The target is holo-[acyl-carrier-protein] synthase from Pseudomonadota.

Target sequence: MAIIGIGTDIVEIKRVERSYKQFGVKFAERILSERELQTKNFATHPVHYLAKRFAAKEAIMKALGTGLAKGVRFADFSVLNDENGRPYVEVSGVAAELLNNNNINQLHISISDEKNQAIAFSIAES

Starting nanobody sequence: QVQLQESGGGLVQAGGSLRLSCAASGYTIANNYIAWYRQAPGKEREFVAAIEFFDSTRYADSVKGRFTISRDNAKNTVYLQMNSLKPEDTAVYYCAALEQYRGKVNWYWGQGTQVTVSS

Structure prediction before any mutation:
């Protein structure tokens, strides 16, 4: 087991709010997978949900390396919650191909937020 | 125990067609990520096509318009219809199935089926 990479990202929630107000569902669809779009958390708290997922997916992309991430969309990742509320990641599309080609078998994710900011941290392991 | 068994490979003239099958046992293909990969001698394994949630499909640029991936959930089988075959399509074709749990990712692979396209 080896760490392939780590990544972190921080996002201002007001920037996400402005983008969501301007572009609506199209902005959300650029960030969220179909599974994430169907969650109650998105439906009830869309701006915070989007900010957390944007930070998480930026962190994941950094952990995977920018050069290895060519063609990977944010929507290729689903950041979901287990029964205890802990976030975890599932992959599809080009992201699934990337993980397979690079023998990455685990993505870790941690997310925190407050009134003004969301931060995420990711580890990719082989 | 997950098993994937490819079939339908063979020798075909350029311009011809073949249909590959991937039969799964111990793994349900419905609503899951299943892909075809191929490997030519001396080359790295490369992505060919995938079928995903809600039967969404994706293709490598080199096969787009010529190959079609599909599945029959009742037979627990994924297909790759290959039309307008070229010598460059000569390879061993592998079926791959993705299993995910709580951020852990596993791939299951079949043994492969040889496709040879003669000019």
């Amino acid at each position: 087991m080896a760490i392939i990479g780590i990544g972190t990202d921080i996002v201002e929630i007001k920037r996400v709010e402005r983008s969501y107000k301007q572009f609506g569902v199209k902005f959300a669809e650029r960030i969220l997978s179909e599974r994430e779009l169907q969650t109650k958390n998105f439906a009830t708290h869309p701006v915070h949900y989007l900010a957390k997922r944007f930070a998480a997916k930026e962190a994941i992309m950094k952990a995977l390396g920018t050069g290895l991430a060519k063609g990977v969309r944010f929507a290729d990742f689903s950041v979901l919650n287990d029964e205890n509320g802990r976030p975890y990641v599932e992959v599809s599309g080009v992201a699934a191909e990337l993980l397979n080609n690079n023998n990455i078998n685990q993505l870790h994710i941690s997310i925190s937020d407050e009134k003004n900011q969301a931060i995420a941290f990711s580890i990719a392991e082989s | 125990q997950v098993q994937l068994q490819e079939s339908g490979g063979g020798l075909v003239q350029a311009g011809g067609s073949l249909r590959l099958s991937c039969a799964a046992s111990g793994y349900t293909i419905a609503n899951n990520y299943i892909a075809w990969y191929r490997q030519a001698p001396g080359k790295e394994r490369e992505f060919v096509a995938a079928i995903e949630f809600f039967d969404s499909t994706r293709y490598a640029d080199s096969v787009k318009g010529r190959f079609t991936i599909s599945r029959d959930n009742a037979k627990n089988t994924v297909y790759l219809q290959m039309n307008s075959l070229k010598p460059e399509d000569t390879a061993v074709y592998y079926c791959a199935a993705l299993e995910q749990y709580r951020g852990k990712v596993n791939w299951y692979w079949g043994q492969g089926t040889q496709v040879t396209v003669s000019s």

All binding outcomes here are computed from predicted structures, and nothing is measured.

## Step 1: G103F+V105Y

The sequence containing G103F+V105Y is predicted to bind about as tightly as the starting design, which remains the running best. Both CDR3 positions keep their backbone pairing with the target strand at N105 and L107. The new ring at 103 meets target H108, and the one at 105 reaches target V91, L99 and L107. The contacts do not explain why this extra packing brings no gain.

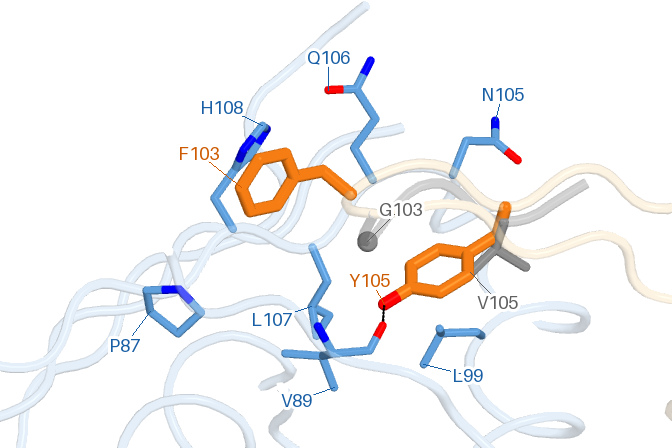
G103F+V105Y near target L99, N105, L107 and H108, with old side chains gray, new ones orange and target residues blue. Dashes in these pictures mark polar contacts in a single prediction; the discussion ignores those that don't recur across predictions.

## Step 2: E52T+G103T

Owing to E52T+G103T, the modelled complex weakens sharply. In the running best, CDR2 residue E52 hydrogen-bonds to the backbone of target G93, and binder G103 pairs with target L107. The variant has no reliable placement. Threonine may be too short at 52 or too crowded at 103.

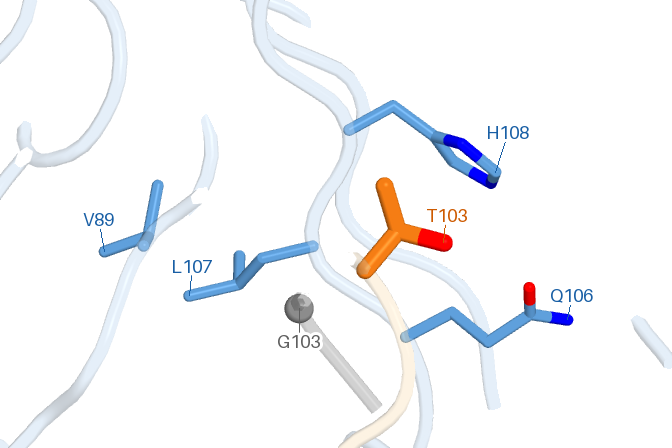
G103T beside target V89, Q106 and L107.

## Step 3: Y33D+Q100M

When Y33D+Q100M is applied, binding is expected to weaken greatly. CDR1 residue Y33 normally rests against target S92 and A96, while CDR3 residue Q100 hydrogen-bonds to the backbone of target V91. The new contacts are uncertain, but aspartate lacks the ring's packing surface and methionine lacks the bonding amide.

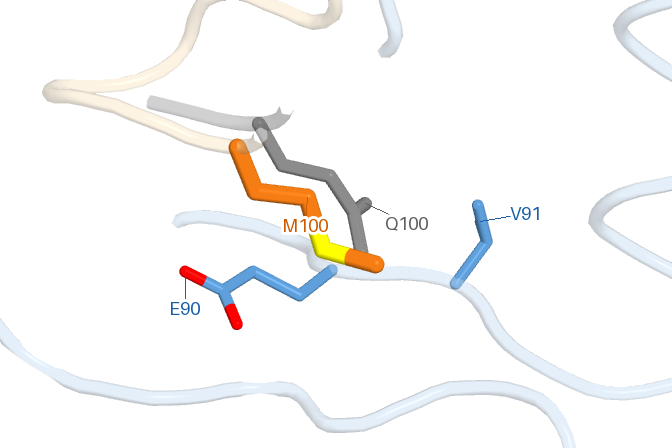
Q100M, overlaid on the earlier design's pose, near target E90 and V91.

## Step 4: R58G+G103M

R58G+G103M yields a far looser predicted binder, with no dependable binding geometry. Glycine removes the CDR2 side chain that lies across target G93 and V94 and forms a salt bridge with target E97. That loss is a plausible cause, although methionine at binder position 103 could also disturb the strand pairing.

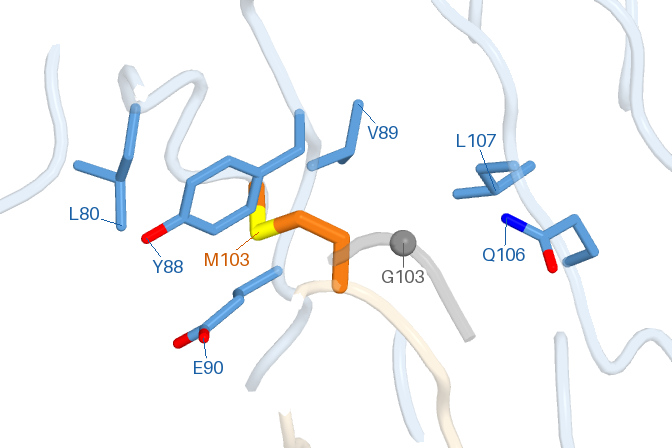
G103M, overlaid on the earlier design's pose, near target Y88, V89 and L107.

## Step 5: Q100H+W107M

The sequence containing Q100H+W107M is predicted to bind much more loosely, and its position on the target is unresolved. Histidine may not reproduce glutamine's bond to target V91. Methionine also replaces a CDR3 ring covering A96 and N100 of the target helix, so either edit could be responsible.

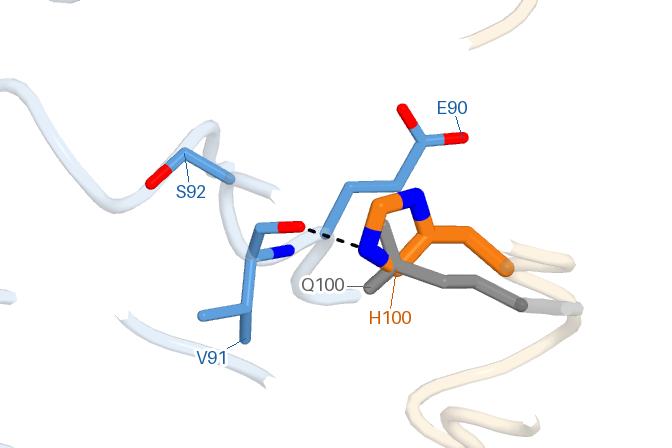
Q100H beside target E90, V91 and S92.

## Step 6: R102L+G103K

With R102L+G103K, the computed complex weakens greatly and has no trustworthy arrangement. Leucine cannot form the salt bridges that CDR3 residue R102 makes with target D82 and E83. Lysine supplies a positive charge one position along, but apparently does not compensate.

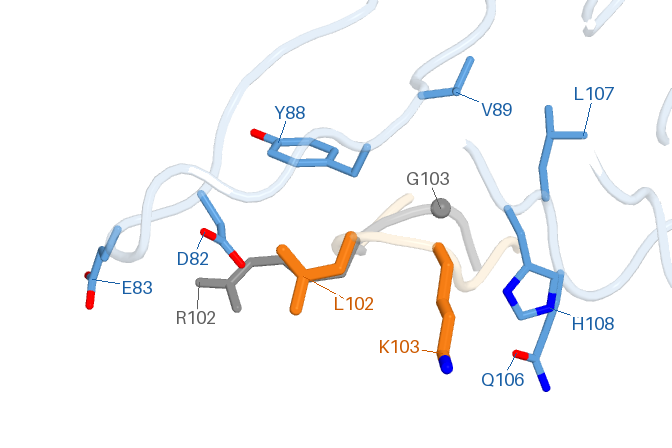
R102L+G103K near target D82, E83, Y88 and L107.

## Step 7: S56R+V105F

When S56R+V105F is applied, binding is expected to strengthen, and the variant becomes the running best. In CDR2, where serine has no steady contact, R56 forms a salt bridge with target E34, though near the like charge of target R73. Binder F105 keeps valine's backbone pairing and extends onto hydrophobic target residues V91, L99 and L107. Tyrosine covers the same patch in step 1 without a net gain, so the ring alone cannot be credited.

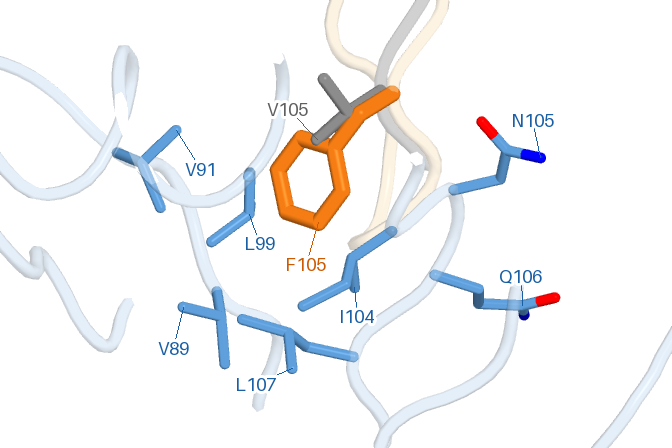
V105F among target V91, L99, N105 and L107.

## Step 8: Y33Q+Q100I

Y33Q+Q100I, applied to this binder, yields much looser predicted binding and no credible placement. As in step 3, the binder gives up both the ring against target A96 and the amide bonded to target V91. A neutral residue at 33 also fares poorly in such a pair, suggesting that aspartate's charge is not the whole explanation there.

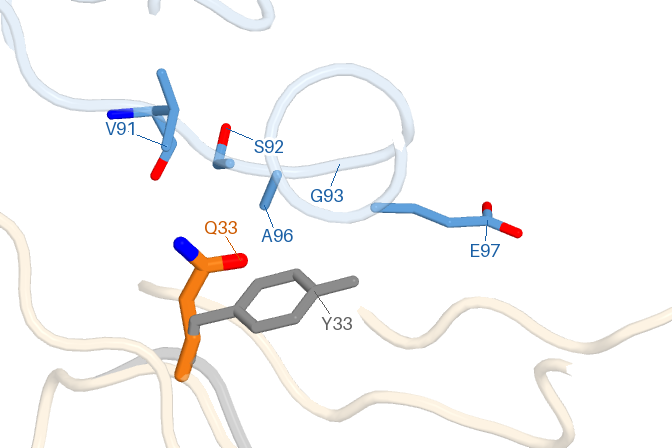
Y33Q, overlaid on the earlier design's pose, near target S92, G93 and A96.

## Step 9: Q100L+F105H

The sequence containing Q100L+F105H is predicted to bind far more loosely, leaving its contacts undetermined. Leucine's side chain cannot hydrogen-bond to target V91, and histidine is probably a poorer match than phenylalanine for the nonpolar patch around target L99.

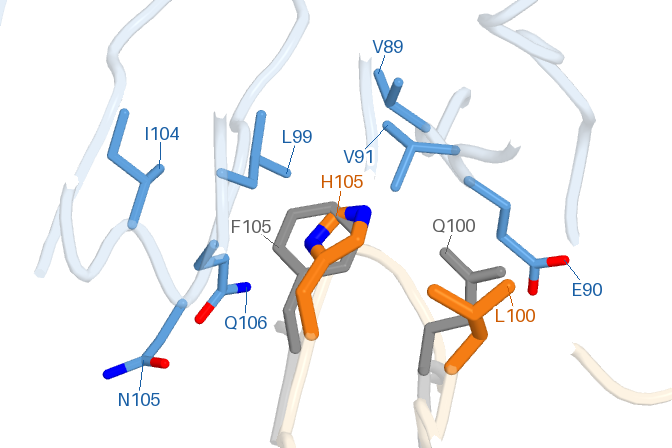
Q100L+F105H near target E90, V91 and L99.

## Step 10: F53Y+F105G

Owing to F53Y+F105G, the modelled complex weakens substantially. In CDR2, Y53 keeps its packing against target R35 and adds a hydrogen bond to it. Binder G105 retains the backbone pairing with target N105 but loses all of the ring's packing, and binder K104 loses contact with target Q106. The uncovered hydrophobic patch is the likelier cause.

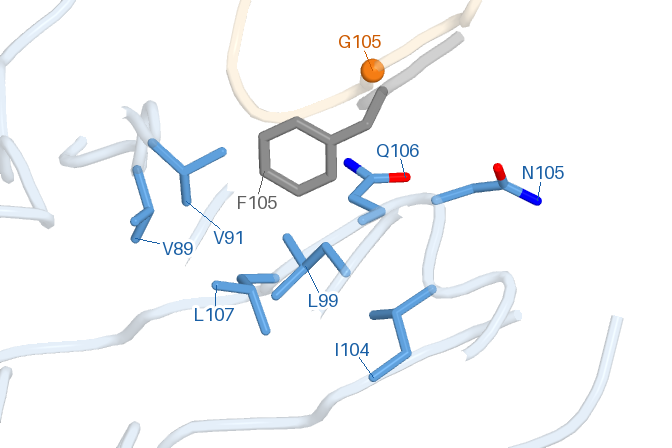
F105G beside target V91, L99, N105 and L107.

## Step 11: K104R+W107T

When K104R+W107T is applied, the predicted interaction strengthens, and both edits are carried forward. Binder R104 lies against target Q106, as lysine does. Binder T107 gives up tryptophan's contact with target A96 but hydrogen-bonds to target N100. Nearby, the backbone of binder A97 also bonds to N100 and binder L98 meets A96, while binder F53 and F54 lose their contacts. The smaller residue may let CDR3 settle closer to the target helix.

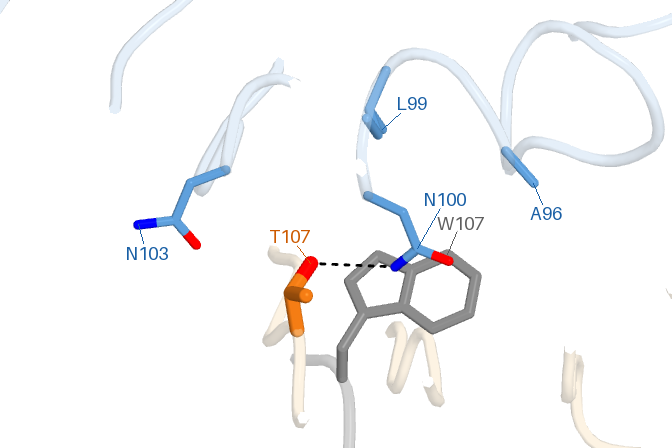
W107T near target A96, L99 and N100.

## Step 12: R58Y+T107Y

R58Y+T107Y yields a much looser binder in the prediction. Binder Y58 still touches target G93 but loses V94 and the E97 salt bridge. Binder Y107 trades the hydrogen bond to target N100 for bonds to the target backbone at L99 and I104, and binder A97 loses its N100 bond too. The added contacts apparently do not offset these losses.

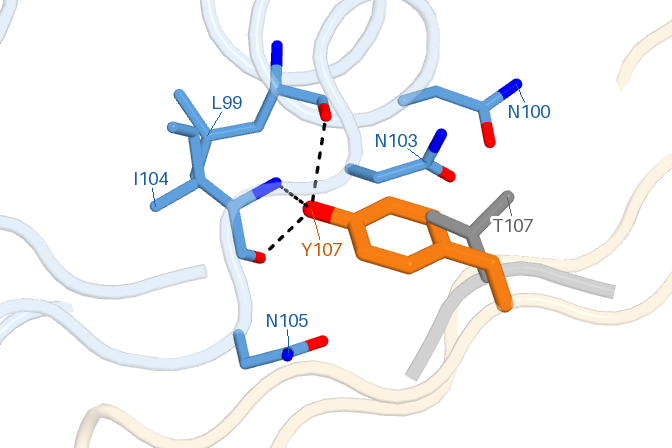
T107Y among target L99, N100, N103 and I104.

## Step 13: E52S+L98V

The sequence containing E52S+L98V is predicted to bind far more loosely, in a shifted orientation. Serine loses glutamate's contacts with target S92 and G93, and CDR3 residue V98 touches target G93 and A96 instead of A96 and L99. Framework residues Y37 and F47 lose their respective bond to target N100 and packing against target E97. The longer original side chains may help hold the binder in register.

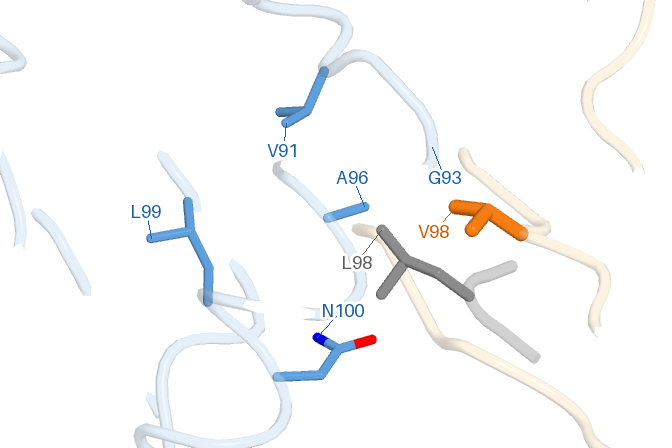
L98V near target G93, A96 and L99.

## Step 14: Q100S+F105I

With Q100S+F105I, the computed complex weakens sharply, and no reliable geometry emerges. Serine is polar but may be too short to reach the backbone of target V91. Isoleucine is hydrophobic but may cover the adjoining patch less well than phenylalanine.

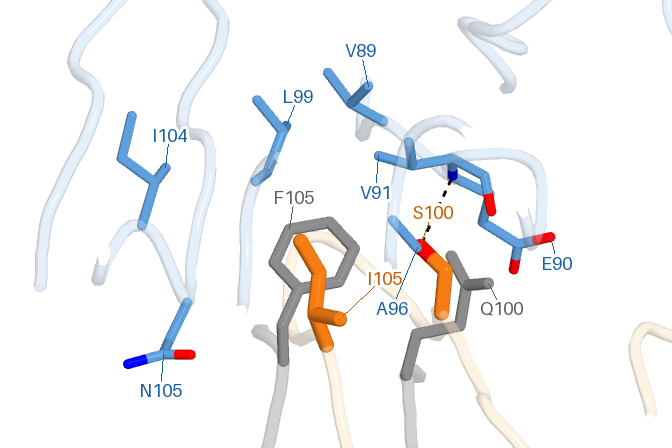
Q100S+F105I near target E90, V91 and L99.

## Step 15: F54G+T107S

When F54G+T107S is applied, binding is expected to strengthen, giving a new running best. CDR2 position 54 has no steady target contact before or after. Binder S107 keeps a hydrogen bond to target N100 and adds one to its backbone. Binder Y33 now meets N100, and framework residues Y37 and R45 reach target N101. Removing threonine's methyl group may allow a closer approach, though F54G could contribute indirectly.

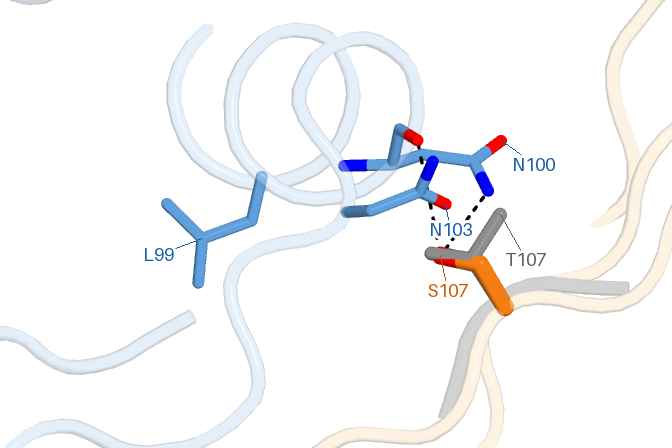
T107S beside target L99, N100 and N103.

## Step 16: E52S+Q100M

E52S+Q100M, applied to this binder, yields far looser predicted binding. Binder S52 again makes no lasting contact, and binder M100 touches target V91 without glutamine's hydrogen bond. Binder S107 also loses its bond to the backbone of target N100. Packing seems a poor substitute for these bonds to the target's main chain.

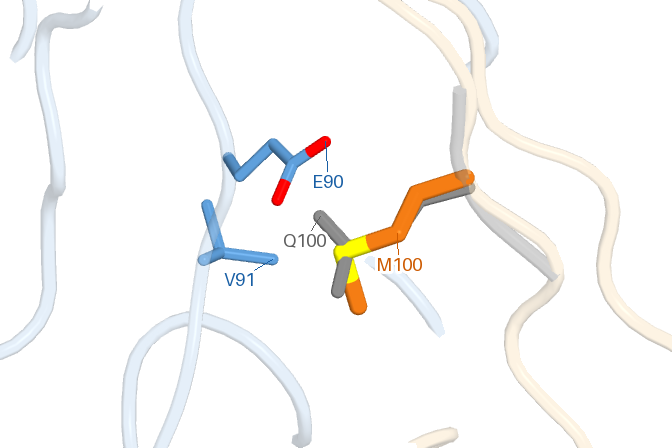
Q100M beside target E90 and V91.

## Step 17: R58Y+G103L

The sequence containing R58Y+G103L is predicted to bind much more loosely. As in step 12, tyrosine forfeits the salt bridge with target E97. Binder L103 gains packing against target Y88 and stays paired with target L107, but loses glycine's backbone bond to target V89. Either loss could account for the decline.

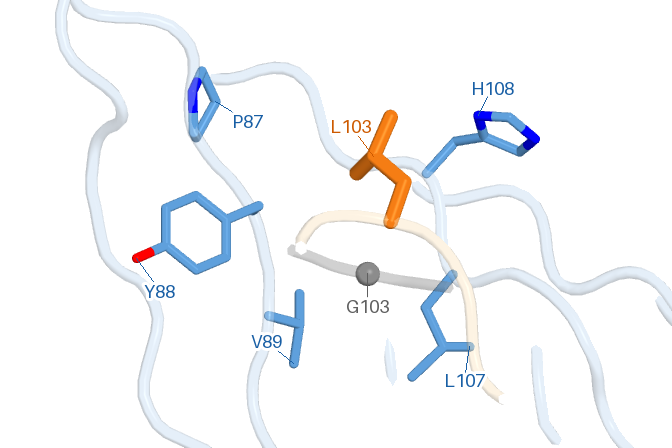
G103L near target Y88, V89 and L107.

## The overall best design

The best design comes from step 15 and carries F54G+S56R+K104R+V105F+W107S. It is predicted to bind far better than the start, with a confidently modelled interface.

Final sequence: QVQLQESGGGLVQAGGSLRLSCAASGYTIANNYIAWYRQAPGKEREFVAAIEFGDRTRYADSVKGRFTISRDNAKNTVYLQMNSLKPEDTAVYYCAALEQYRGRFNSYWGQGTQVTVSS

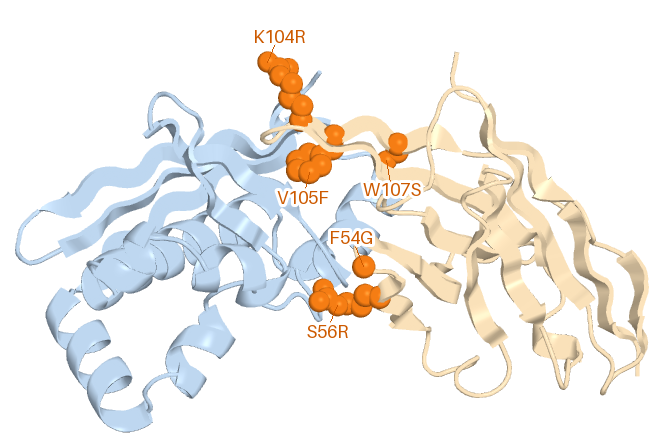
The final complex, with the target pale blue, the binder pale orange and side chains that differ from the start as orange spheres.

Because every step pairs two edits, preferences at single positions are inferences. The predictions favor a CDR3 that pairs its backbone with target V89, N105 and L107 and lays phenylalanine at 105 over target V91, L99 and L107. They also favor a small hydroxyl residue at binder position 107 bonding to target N100, with binder Y33, Y37 and L98 against the same helix. Binder E52 and Q100 supply long polar side chains that reach the target backbone, while binder R58 and R102 supply positive charges for target E97 and E83.

The predictions disfavor variants that remove those charges, shorten those polar side chains, make position 100 nonpolar or strip the ring from position 33 or 105. Glycine is the safest choice at binder position 103, although phenylalanine is tolerated there alongside V105Y.